Engineer: This site on the DUF4258 domain-containing protein from Bacteria candidate phyla sets greasy strands among arginines and polar loops. How does a minibinder cover the one while accommodating the others?

The target is MKKIIFSTHALLRMAERGIVEREIISAIANPDKVEQSITNSNRFLIKKLYFSKRFQKEHLLLIVTESNQIVIKVITVIDTLKISRHF

The starting binder is MDRADKLLEIFGKYEFTDEEKKKIYDLLKKNGASDKGLLNIIIDFLVFLIEKNPDINPDEIWDEFEEQ

Predicted complex (target, then binder):
């Protein structure tokens, strides 16, 4: 798997949500769904259902990445309860 | 409210140049009839906003878009 790096913005959002890099790396390695951007072929939306121990319920983790041959860069992370439209 | 109209409402909360507005309108004309196209537009929008202002919290924008 390509090396995963994180933007400063992504790290800030992760810290605010109590999400660690290992959880993001795991979601990228084993996603529930991946969607490629129709306007930027290097951009992906990675979708991962997980059980949030903090909130005691299922959440959807949305990870926006941009990649090249060498790295995957995490642009931002979205944590949402609104799951049904994605599946 | 249809989802394309919801995107326009969300976009209206932010300042864009005339060139940027034209690009948004053109993308909506081309891709705004499908859920996949709308998803792509909102993600492009979020990436653009974050580049301009790293303090943007995308969760609130996302939840507003998905409110339907």

Analyst: Initially, binder Ile43 and Val47 lie against the strands, while its Asp44 and Asp59 pair with target Arg43 and Arg17. Every structure and outcome here is computed, with no measured affinity behind it.

Engineer: Is editing the binder's arginine 3 to alanine and isoleucine 50 to glutamine deleterious?

Analyst: Yes, severely, in the prediction. Binder Arg3 in helix 1 lies against target Arg85 despite their like charges, and Ile50 in helix 3 touches target His9 and Thr76. The mutant finds no reliable pose, so neither edit can be singled out. The start remains the incumbent.

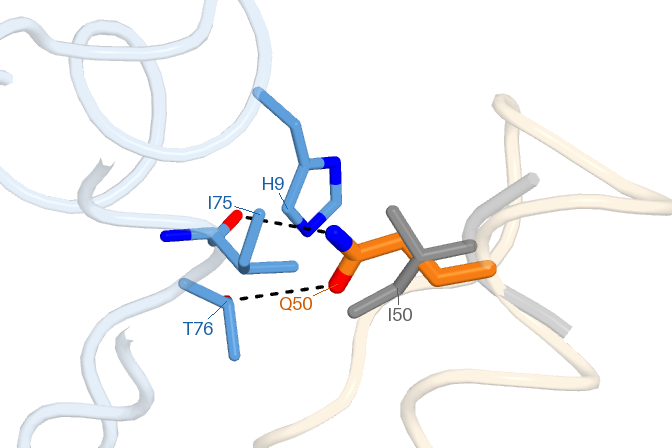
Isoleucine 50 to glutamine near target His9, Ile75 and Thr76, with the old side chain gray, the new orange and target residues blue. These views use one predicted model apiece and draw its polar contacts as dashes; the text follows the consensus of the predictions, so the two can differ.

Engineer: Characterise asparagine 31 to tyrosine with proline 58 to alanine.

Analyst: Favourable: predicted binding improves, and both edits are kept. In helix 2, the ring extends Asn31's contact with target Ile38 to target Thr39. In helix 4, Ala58 gives up proline's packing against target Arg13 and Ile78. Broader coverage of the target's loop may help, but the credit cannot be divided.

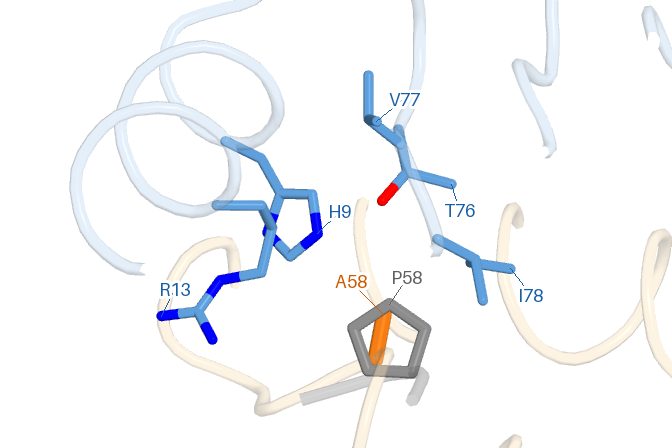
Proline 58 to alanine near target His9, Arg13, Thr76 and Ile78.

Engineer: Leucine 46 to phenylalanine would impair recognition. True?

Analyst: True, modelled recognition suffers. This helix 3 leucine only grazes target Ile78, whereas the ring presses against it. However, binder Tyr31 and Asn40 lose contacts with target Thr39, suggesting that the bulk shifts the binder. Leucine stays.

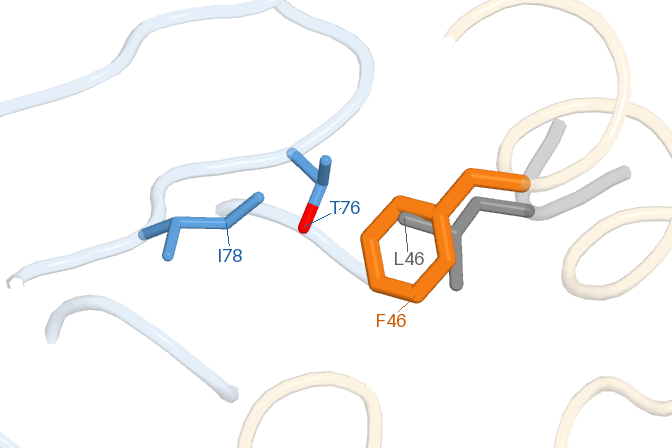
Leucine 46 to phenylalanine beside target Thr76 and Ile78.

Engineer: Evaluate asparagine 57 to leucine with aspartate 59 to alanine: better, worse or equivalent?

Analyst: A far worse predicted binder, with no dependable pose. Binder Asn57, in a loop, hydrogen-bonds to target Arg13, and Asp59 in helix 4 forms a salt bridge with target Arg17. Neither replacement offers an arginine a polar partner, which plausibly explains the failure.

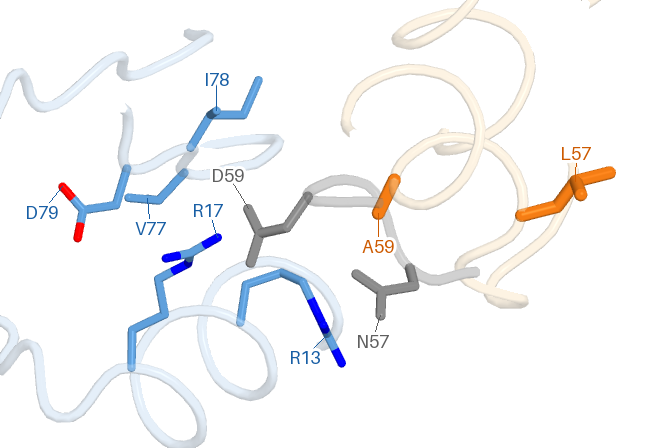
Asparagine 57 to leucine and aspartate 59 to alanine, laid onto the earlier pose near target Arg13 and Arg17.

Engineer: Would lysine 36 to arginine with aspartate 44 to proline help or hurt?

Analyst: Hurt, badly, by prediction. Binder Arg36 loses lysine's contact with target Ile38. Pro44 gives up aspartate's hydrogen bond to target Thr39 and salt bridge to target Arg43. Proline may also distort helix 3, which carries both edits, though its effect is not isolated.

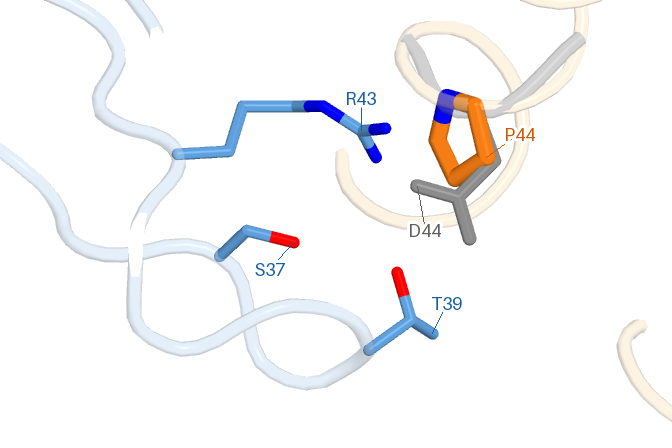
Aspartate 44 to proline near target Ser37, Thr39 and Arg43.

Engineer: Is binding better after aspartate 5 to glutamate and leucine 39 to glutamine?

Analyst: Better, yes, as modelled, and this mutant becomes the incumbent. Position 5, in helix 1, has no lasting target contact either way. Gln39 in helix 3 keeps leucine's contact with target Leu45 and adds a hydrogen bond to target Glu35. Its polar tip is a plausible, unproven source of the gain.

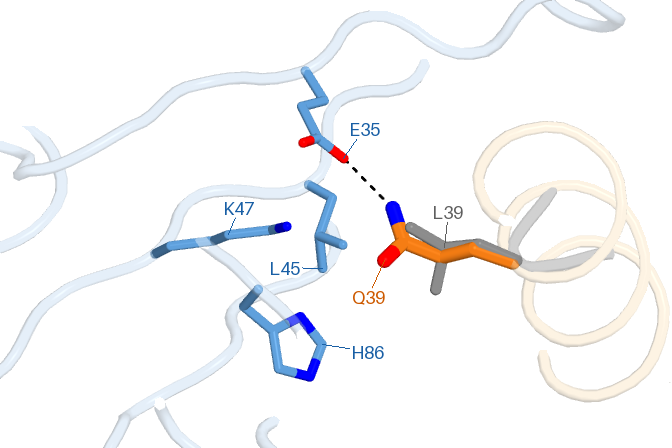
Leucine 39 to glutamine among target Glu35, Leu45, Lys47 and His86.

Engineer: Is arginine 3 to glutamate with aspartate 59 to methionine deleterious?

Analyst: Yes, predicted binding falls. Binder Glu3 turns a like-charge encounter with target Arg85 into a salt bridge. Met59 spreads over the target from Val77 to Asp79, but forfeits aspartate's salt bridges to target Arg13 and Arg17. That loss probably outweighs the gains, and both edits are dropped.

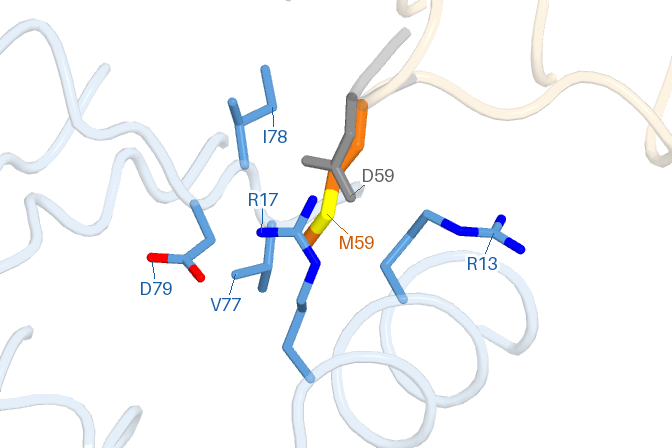
Aspartate 59 to methionine near target Arg13, Arg17, Val77, Ile78 and Asp79.

Engineer: Characterise isoleucine 56 to valine with asparagine 57 to aspartate.

Analyst: Neutral: expected binding is about the same. In the binder's loop, valine brushes target His9 and Arg13 just as isoleucine does. Asp57 turns a glancing contact with that arginine into a salt bridge, perhaps too exposed to water to add much. The incumbent stands.

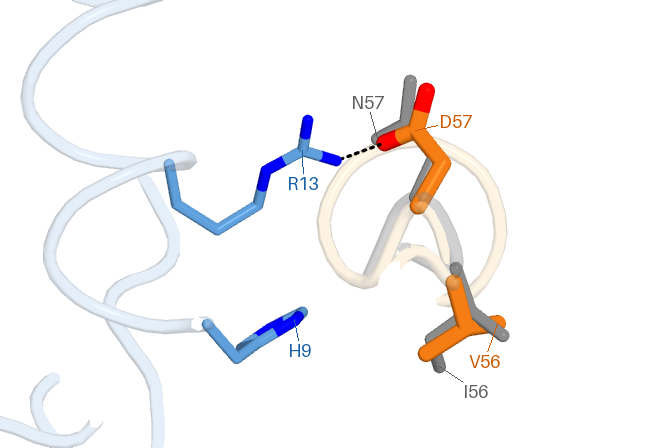
Isoleucine 56 to valine and asparagine 57 to aspartate beside target His9 and Arg13.

Engineer: Isoleucine 50 to tyrosine would impair recognition. True?

Analyst: True, and the predicted loss is large. The ring still meets target His9 but loses target Thr76, and binder Tyr31 slips off target Thr39. Tyrosine is probably too big for this spot and displaces the binder.

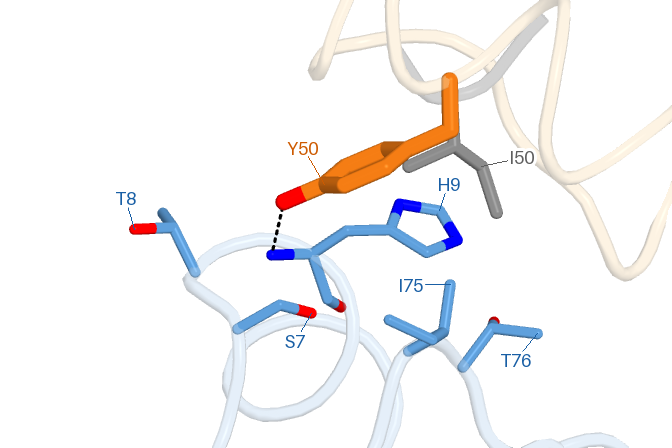
Isoleucine 50 to tyrosine near target Thr8, His9, Ile75 and Thr76.

Engineer: Evaluate isoleucine 56 to asparagine with asparagine 57 to leucine.

Analyst: A much worse binder, computationally. The loop's light contacts with target His9 and Arg13 vanish, and binder Asn40 loses hydrogen bonds to target Ser37 and Thr39. Such faint local contacts hardly explain the drop; swapping greasy and polar positions may reshape the loop.

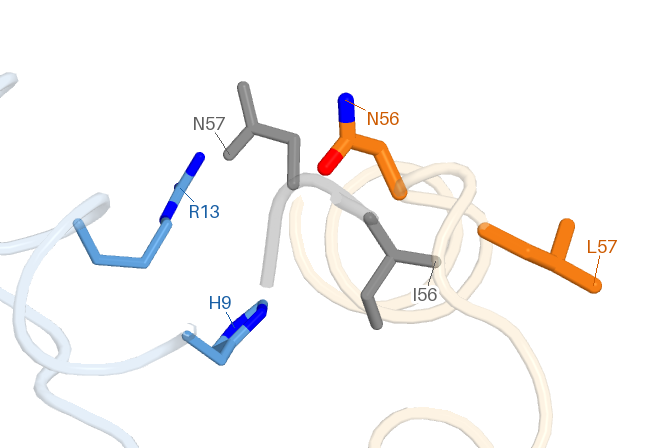
Isoleucine 56 to asparagine and asparagine 57 to leucine near target His9 and Arg13.

Engineer: Would glutamate 66 to glutamine help or hurt?

Analyst: Hurt, the prediction says. In helix 4, Glu66 hydrogen-bonds to target Thr80 and His86 and rests against target Lys82. Glutamine keeps a backbone bond to target Arg85 and leans on it and His86, but loses those other interactions. With shape nearly unchanged, the carboxylate appears to matter.

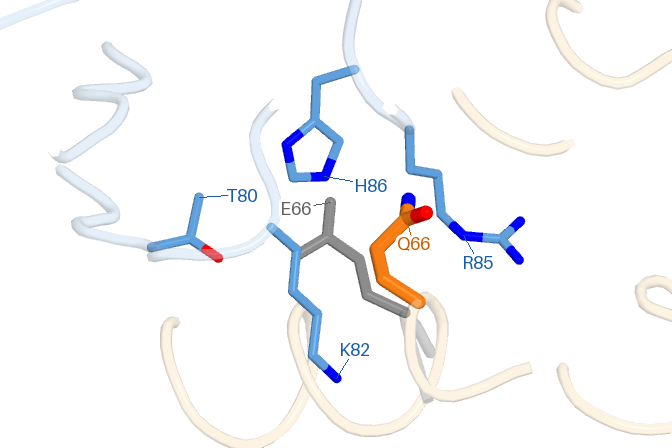
Glutamate 66 to glutamine among target Thr80, Lys82, Arg85 and His86.

Engineer: Is binding better after asparagine 40 to tryptophan and leucine 46 to tyrosine?

Analyst: No, it is predicted to be worse. In helix 3, Trp40 covers much of the target between Glu35 and Leu45, but sacrifices asparagine's hydrogen bonds to target Ser37, Thr39 and the Ile38 backbone. Tyr46 presses on target Ile78, as the unfavourable phenylalanine does. Either edit could be responsible, and neither is kept.

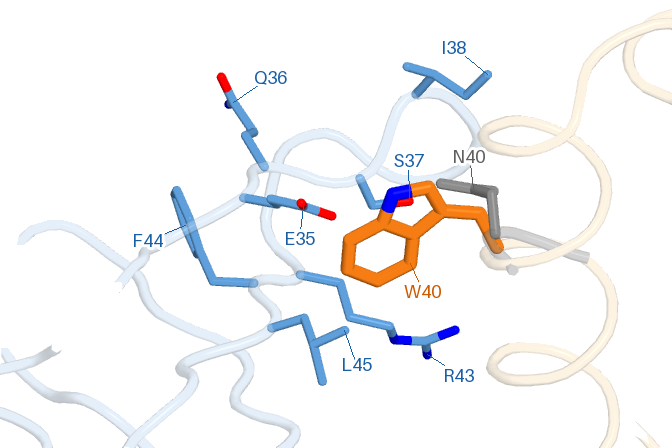
Asparagine 40 to tryptophan near target Ser37, Ile38, Arg43 and Leu45.

Engineer: Is glutamine 39 to tyrosine deleterious?

Analyst: No, it is predicted to be advantageous, and joins the incumbent. Binder Tyr39 leaves target Glu35 and Leu45 to lie against target His86. Ring packing against histidine may be worth more than glutamine's hydrogen bond.

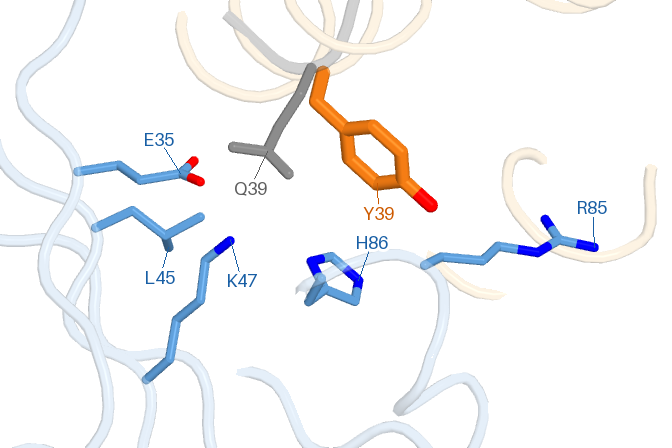
Glutamine 39 to tyrosine among target Glu35, Leu45, Lys47 and His86.

Engineer: Characterise tyrosine 31 to glutamate with tyrosine 39 to glutamate.

Analyst: Neutral: modelled binding barely changes. Binder Glu31 holds target Ile38 but releases target Thr39. Glu39 keeps target His86, now with a hydrogen bond, touches target Leu45 and forms a salt bridge with target Lys47. Gains and losses may cancel, and reaching the histidine may matter more than having a ring. Both tyrosines stay.

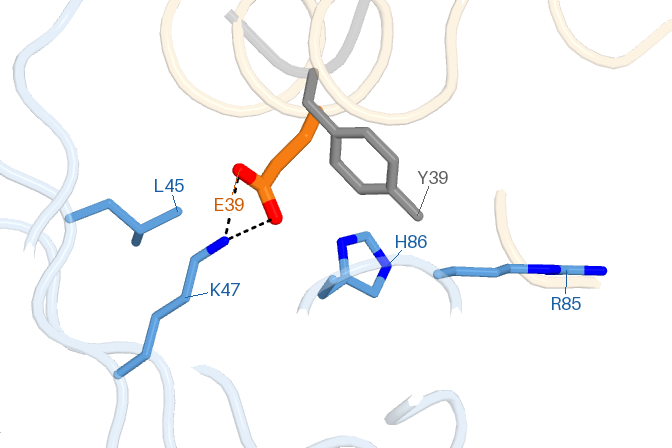
Tyrosine 39 to glutamate near target Leu45, Lys47, Arg85 and His86.

Engineer: Isoleucine 42 to leucine with aspartate 55 to glutamate would impair recognition. True?

Analyst: Not true; predicted recognition improves, and both are carried forward. Neither residue at position 42, in helix 3, has a persistent target contact, and either acid at loop position 55 merely skims target Leu12. The contacts do not explain this gain.

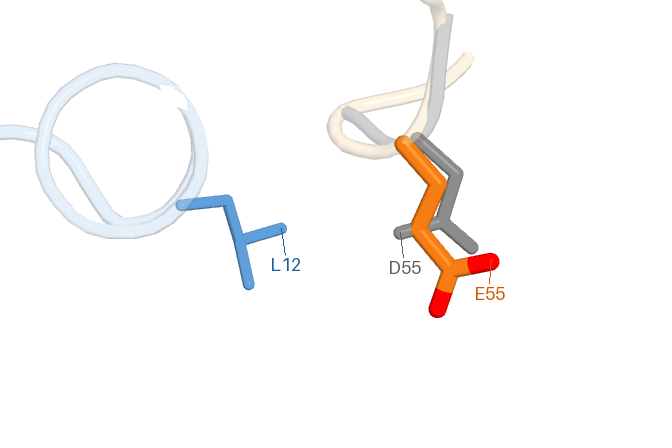
Aspartate 55 to glutamate near target Leu12.

Engineer: Evaluate isoleucine 50 to serine.

Analyst: Equivalent, by prediction, so isoleucine stays. Serine keeps target His9 and loses target Thr76, while binder Pro54 and Ile56 settle against that histidine. Tyrosine also loses the threonine yet fares far worse, suggesting that excess size matters more than that contact.

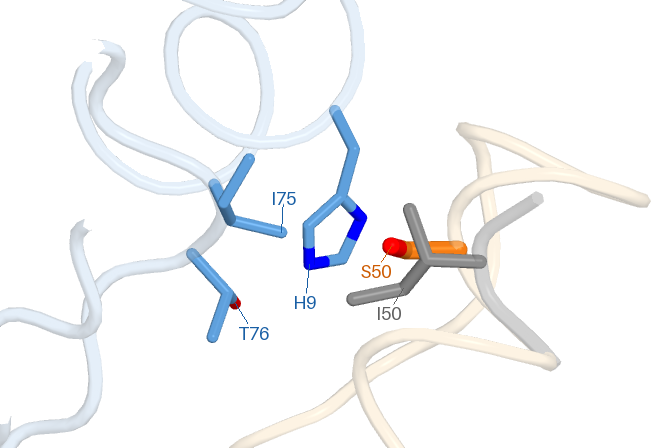
Isoleucine 50 to serine near target His9, Ile75 and Thr76.

Engineer: Which design is best overall?

Analyst: The incumbent, carrying Glu5, Tyr31, Tyr39, Leu42, Glu55 and Ala58. It has a confidently modelled interface and is predicted to bind far better than the start.

Its sequence is MDRAEKLLEIFGKYEFTDEEKKKIYDLLKKYGASDKGLYNILIDFLVFLIEKNPEINADEIWDEFEEQ

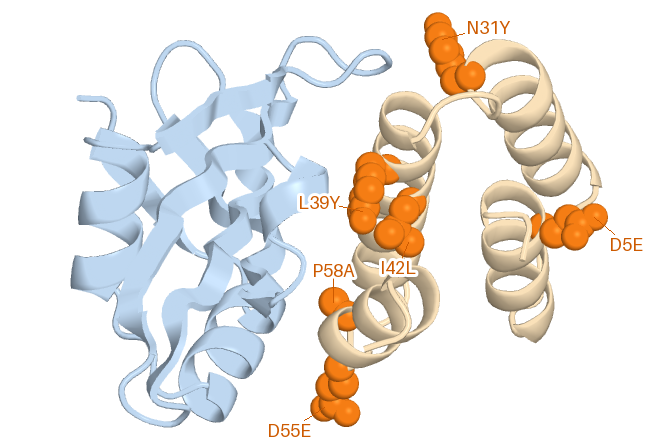
The whole final complex, with the target pale blue, the binder pale orange and side chains that differ from the start as orange spheres.

Engineer: What does this target want from a binder?

Analyst: The predictions favour a hydrophobic centre with well-matched polar edges. Binder Ile43, Val47 and Trp62 cover the target's strands, though no edit tests them. Binder Glu66 needs its carboxylate near target Thr80 and His86. Paired edits also argue for keeping binder Asp59 against target Arg13 and Arg17, Asp44 against target Arg43, and Asn40 bonded to the target's loop around Ile38.

Binder position 39 does well reaching target His86, with tyrosine or possibly glutamate, and Tyr31 suits that same Ile38 loop without appearing essential. In the binder's own loop, the predictions favour an aliphatic residue at 56 and asparagine or aspartate at 57. They argue against aromatic bulk at binder positions 46 and 50, proline within helix 3, and trading salt bridges or hydrogen bonds for a larger greasy surface.